# Substitutions in a minibinder against an Hpt domain-containing protein

The target is an Hpt domain-containing protein from a Chloroflexota bacterium.

Target sequence: MTDPIDAAVFAALVEMTGGEIDFVDELVDTYLEDGRNQLDAMRAAVAAEDDRSLGRAAHSLKSGSLNVGAMGLGELCRALEEAARSGSVPDASERVAAIDAGFDGARRELLAEREHRAPR

Starting binder: QSRYERRYERIFKFFEKRFEELAPEFTPEELEEFRKELEELDDGDPGELISFFMKVFEELKEKRR

All structures and binding effects described here are computed predictions, not measurements.

## Trial 1: F to V at position 14

In the binder's first helix, F14 rests against target T17, E20 and F23. Does the valine variant outperform the starting design?

Prediction: No, it underperforms. V14 reaches only target F23, and a short aliphatic chain probably suits this patch less well than a ring.

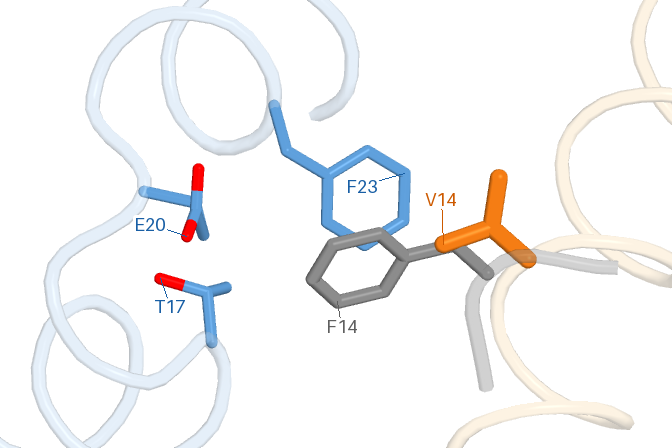
F to V at position 14, with the old side chain gray, the new one orange and target T17, E20 and F23 blue. Only one of the repeated predictions is pictured each time, with dashes for its possible hydrogen bonds; the description keeps to bonds found in a majority of the models.

## Trial 2: R to Q at position 3, Y to H at position 4

Binder R3 forms a salt bridge with target E33, and Y4 touches target D34. Do these substitutions leave binding intact?

Prediction: Yes, essentially untouched. Neither new residue makes a steady contact, suggesting that the old ones contribute little. The starting design remains the running best.

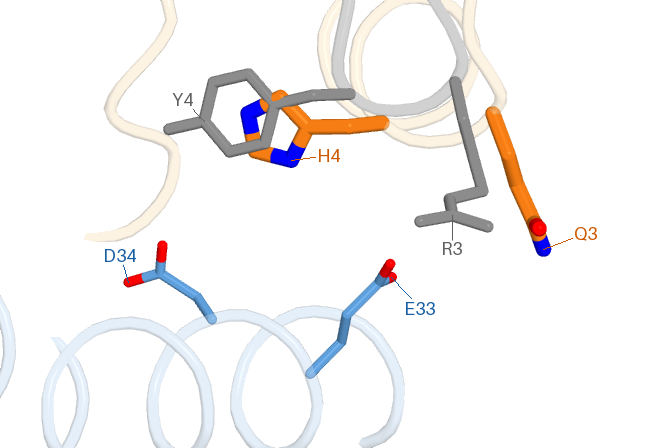
R to Q at position 3 and Y to H at position 4, near target E33 and D34.

## Trial 3: I to L at position 11, F to L at position 57

Binder I11 meets target F23, L27 and T30, while F57, in the third helix, covers target E15 and M16. Do two leucines push affinity up or down?

Prediction: Down. The binder cannot be placed reliably on the target, so contacts offer no explanation.

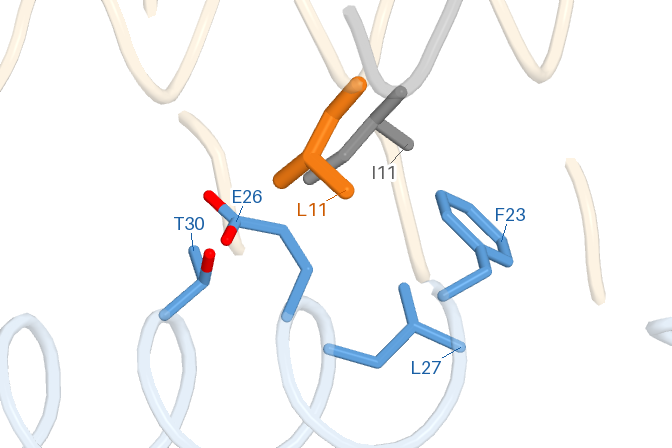
I to L at position 11, near target F23, E26, L27 and T30.

## Trial 4: I to L at position 50, M to F at position 54

Binder I50 touches target L27 and N67, and M54 lies against target A12, L13 and M16. Will this pair let the binder engage more strongly?

Prediction: No, less strongly. F54 keeps the same partners, L50 trades target L27 for M16, and binder D45 loses its hydrogen bond to target S60. Both positions stay hydrophobic, so shape is the likelier problem.

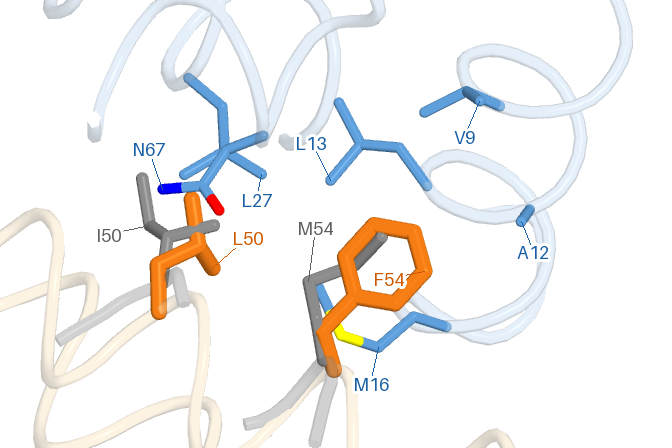
I to L at position 50 and M to F at position 54, near target L13, M16 and N67.

## Trial 5: P to V at position 46, G to Q at position 47

Early in the binder's third helix, P46 touches target T30, and the G47 backbone hydrogen-bonds to target N67. How do these substitutions alter the interaction?

Prediction: It is enhanced, and both are carried forward. Q47 keeps the backbone bond, adds hydrogen bonds to target D34 and N67, and touches S63 and G64. V46 only grazes target T30 and D34, and binder Y4 and D45 lose their contacts. Glutamine's reach into this polar patch may explain the gain, though neither substitution is tested alone.

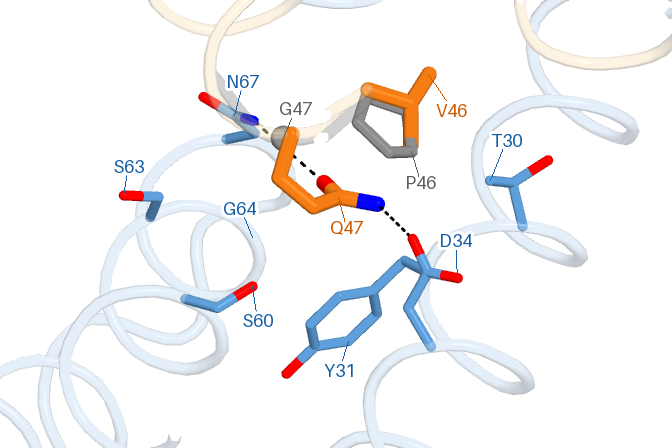
P to V at position 46 and G to Q at position 47, near target T30, D34 and N67.

## Trial 6: I to T at position 50

Binder I50 sits against target L27 and N67. Does binding survive a threonine here?

Prediction: Yes, and it improves, so T50 joins the running best. It touches only target N67. Binder I11, F15 and Q47 gain target E26, L27 and Y31 respectively, although Q47 loses its S63 contact and side-chain bond to N67. A smaller, more polar residue may let its neighbors settle closer.

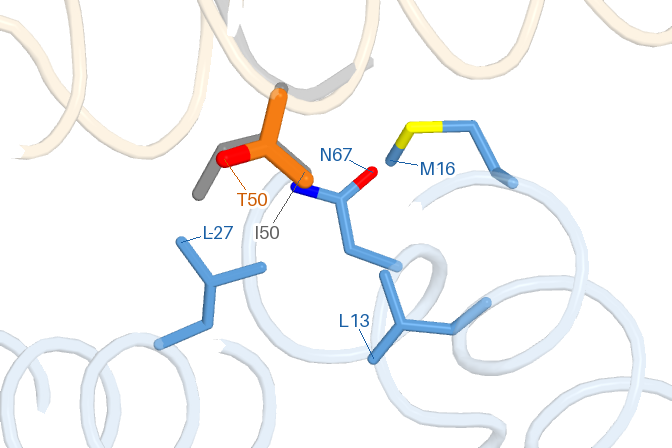
I to T at position 50, near target L27 and N67.

## Trial 7: I to E at position 11, E to D at position 48

Binder I11 now meets target F23, E26 and L27, and E48 hydrogen-bonds to target S63. Does this variant outperform the running best?

Prediction: No, it falls far short. D48 bonds to target H59 and S63. E11 bonds to target T30 but lies against F23 and L27, close to E26, where burial and like-charge repulsion are probably costly.

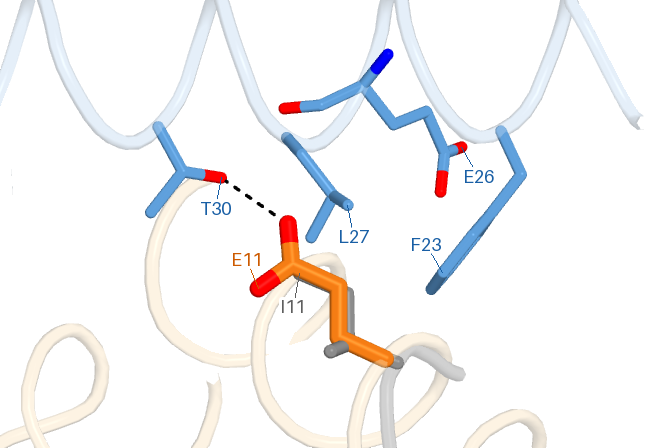
I to E at position 11, near target F23, E26, L27 and T30.

## Trial 8: T to F at position 50, F to W at position 53

Binder T50 touches target N67, and F53 touches target M16. Do larger side chains leave binding intact?

Prediction: No, they impair it severely. F50 adds target L27, but W53 only brushes M16, and binder I11, Q47 and E48 each lose a contact. The extra bulk may wedge the surfaces apart.

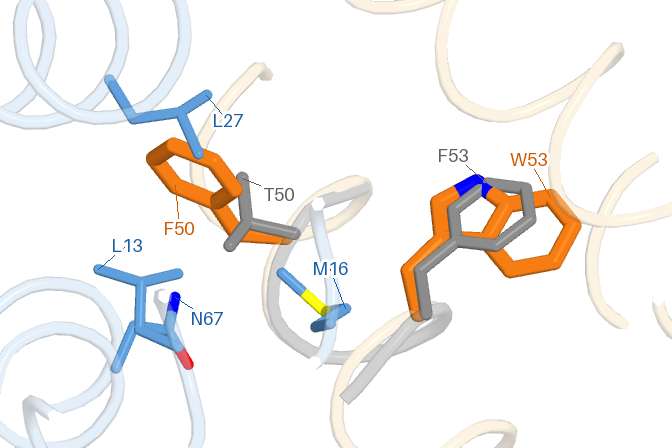
T to F at position 50 and F to W at position 53, near target M16, L27 and N67.

## Trial 9: R to K at position 7, I to M at position 11

Binder R7 touches target T30 and pairs with E33, while I11 meets target F23, E26 and L27. Do these substitutions push affinity up or down?

Prediction: Neither direction, it seems, so the running best stands. Those contacts persist, and K7 adds a hydrogen bond to target T30. Preserving the positive charge and the hydrophobic chain apparently suffices.

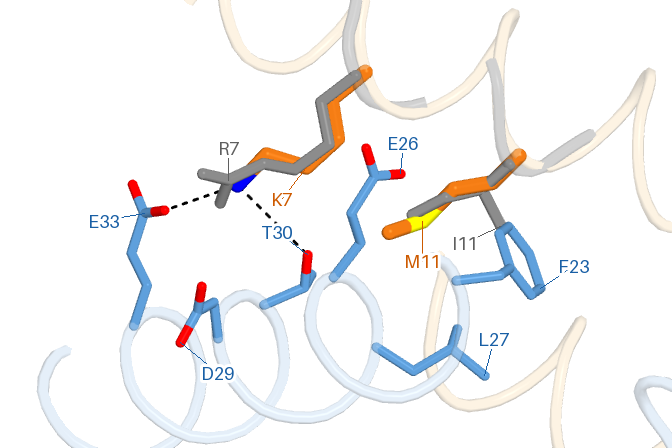
R to K at position 7 and I to M at position 11, near target F23, T30 and E33.

## Trial 10: F to N at position 15, R to L at position 18

Binder F15 spans target M16, F23 and L27. Binder R18 hydrogen-bonds to the target backbone at E15 and M16 and touches T17. Will this variant engage more strongly?

Prediction: No, far less strongly. N15 merely grazes target M16, and L18 touches it without hydrogen bonding. Lost hydrophobic cover and lost backbone bonds could both contribute.

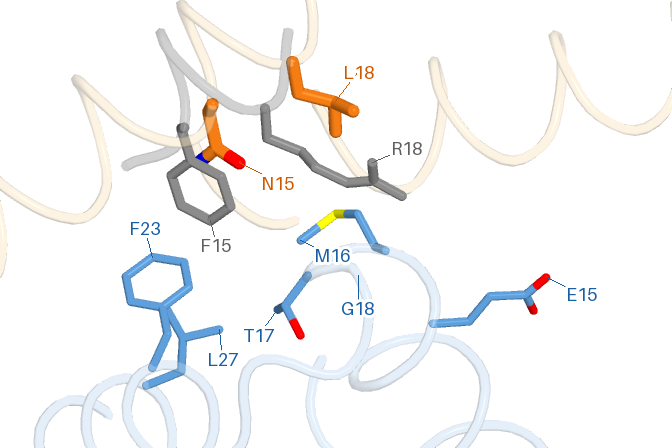
F to N at position 15 and R to L at position 18, near target E15, M16 and F23.

## Trial 11: F to L at position 14, F to I at position 15

Together, these binder rings cover target M16, T17, E20, F23 and L27. How does replacing both alter the interaction?

Prediction: It is diminished. Each new residue reaches only target F23, and binder Q47 loses its bond to target D34. Hydrophobicity alone seems insufficient across this broad patch.

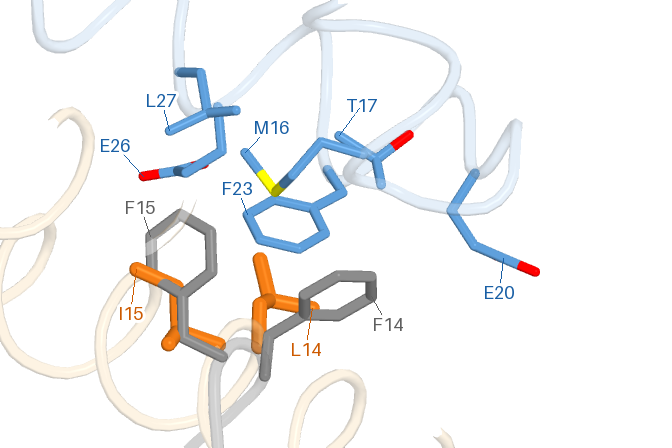
F to L at position 14 and F to I at position 15, near target M16, T17 and F23.

## Trial 12: R to Y at position 7, V to S at position 46

Both binder residues touch target T30, and R7 forms a salt bridge with target E33. Does binding survive this pair intact?

Prediction: No, it weakens greatly. Y7 lies against target L27 and T30 without the salt bridge, S46 makes only glancing contact, and binder I11 and F15 lose some packing. The first helix may be displaced.

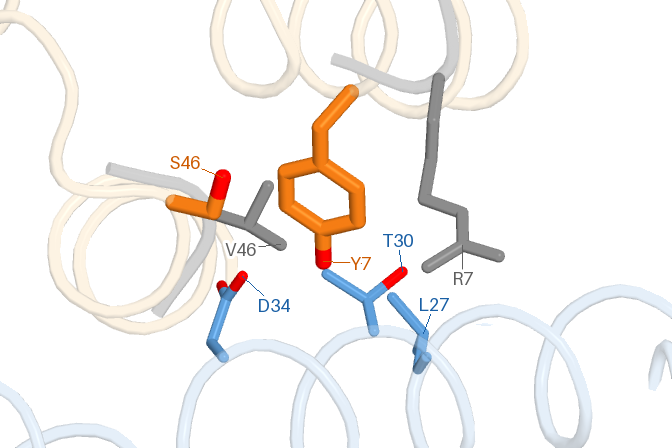
R to Y at position 7 and V to S at position 46, near target L27, T30 and D34, with the old binder laid onto the new pose.

## Trial 13: I to R at position 11, F to W at position 15

Binder I11 and F15 share target F23 and L27, and also touch E26 and M16 respectively. Does this variant outperform the running best?

Prediction: No, it underperforms by a wide margin. R11 hydrogen-bonds to target T30 but brings charge against F23 and L27, while W15 retains only M16. Charge and bulk may each disrupt this hydrophobic cluster.

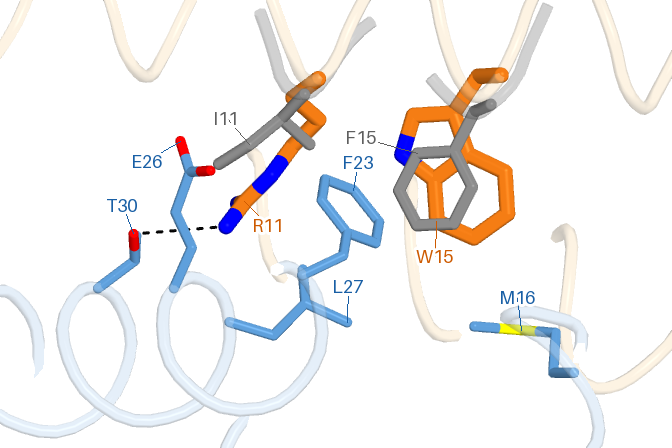
I to R at position 11 and F to W at position 15, near target M16, F23, L27 and T30.

## Trial 14: F to L at position 14, R to K at position 18

Binder F14 covers target T17, E20 and F23, and R18 bonds to the target backbone at E15 and M16. Do these conservative substitutions leave binding intact?

Prediction: No, they impair it. L14 keeps only target F23, and K18 only touches T17. Lysine probably cannot reproduce arginine's forked hydrogen bonding, though the missing ring may also matter.

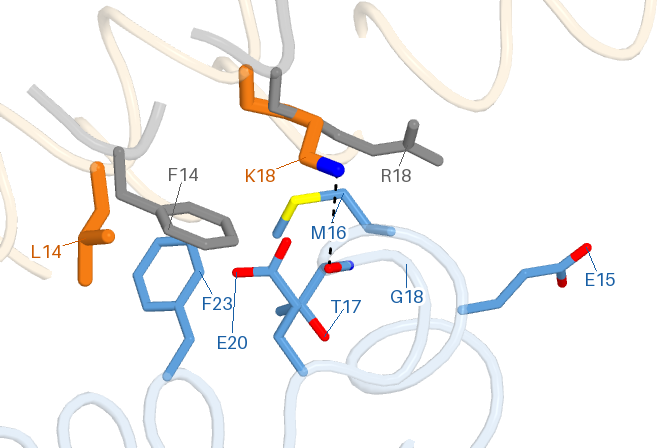
F to L at position 14 and R to K at position 18, near target M16, T17 and F23.

## Trial 15: F to H at position 14, F to Y at position 57

Binder F14 meets target T17, E20 and F23, and F57 meets target E15 and M16. Do more polar rings push affinity up or down?

Prediction: Up, and both enter the running best. H14 touches only target F23, Y57 keeps the same partners, and binder I11 gains target T30. These contacts do not readily explain the gain, and neither substitution can be credited alone.

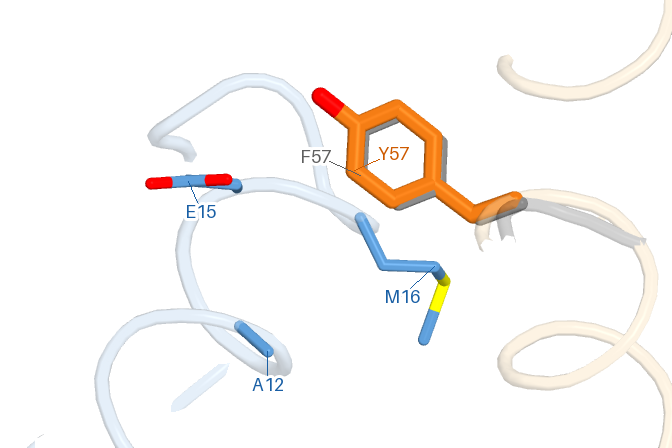
F to Y at position 57, near target A12, E15 and M16.

## Trial 16: R to E at position 18, F to L at position 26

Binder R18 bonds to the target backbone and touches target T17 and G18. Binder F26, in a loop, has no steady contact. Will this variant engage more strongly?

Prediction: No, far less strongly. L26 likewise has no steady contact. E18 loses the backbone bonds and sits near target E20, which probably repels it.

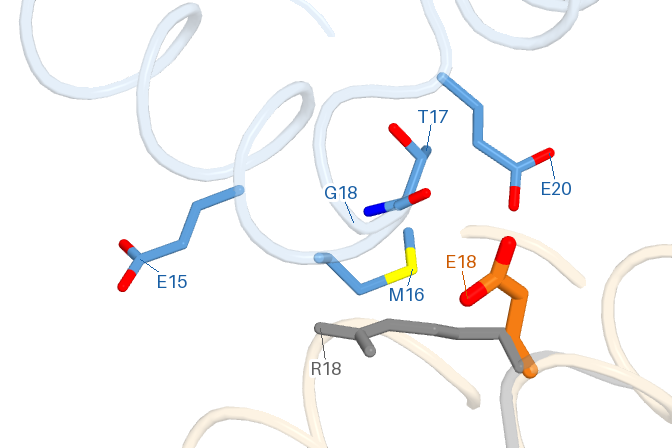
R to E at position 18, near target E15, M16, T17 and E20.

## Trial 17: R to E at position 18, F to L at position 52

Binder R18 holds the target backbone at E15 and M16, while F52, in the binder's third helix, has no lasting contact. How does this pair alter the interaction?

Prediction: It is greatly diminished. L52 gains no contact, and E18 again approaches target E20. Two large losses sharing E18 implicate it, though it is never tested alone.

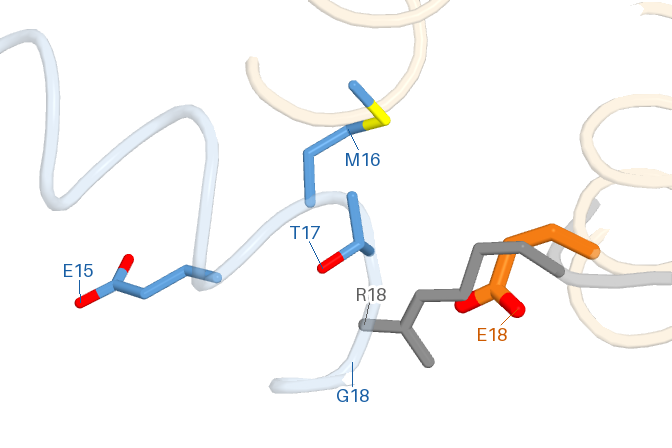
R to E at position 18, near target E15, M16, T17 and G18.

## What this target wants from a binder

The overall best design carries H14, V46, Q47, T50 and Y57. It is predicted to bind far better than the start, with a confidently modelled interface.

Final binder: QSRYERRYERIFKHFEKRFEELAPEFTPEELEEFRKELEELDDGDVQELTSFFMKVYEELKEKRR

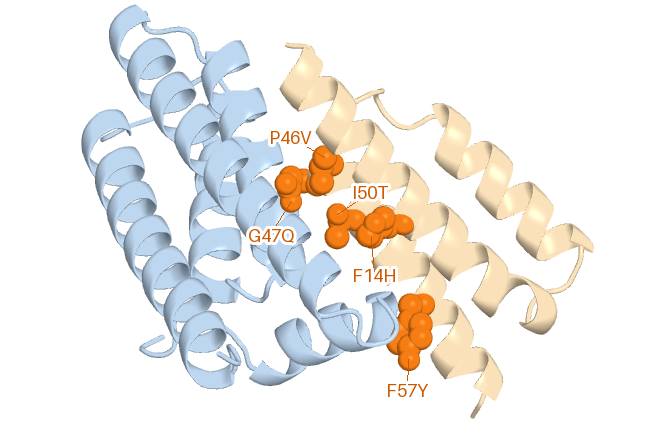
The final complex, with the target pale blue, the binder pale orange and substituted side chains as orange spheres.

On the binder's first helix, the predictions favor isoleucine or methionine at 11 and phenylalanine at 15 against target F23 and L27, with a ring at 14. They also favor positive charges at 7 and 10 facing target E33 and E26, and arginine at 18 bonding to the target backbone.

On the third helix, they favor V46 with Q47 reaching target D34, a small T50, and polar E48 and S51 bonding to target H59, S63 and N67. Binder F53, M54 and Y57 surround target M16.

Judging mostly from paired substitutions, the predictions disfavor charge at binder position 11, aliphatic residues at 14, replacing F15 or R18, and extra bulk around 50, 53 and 54.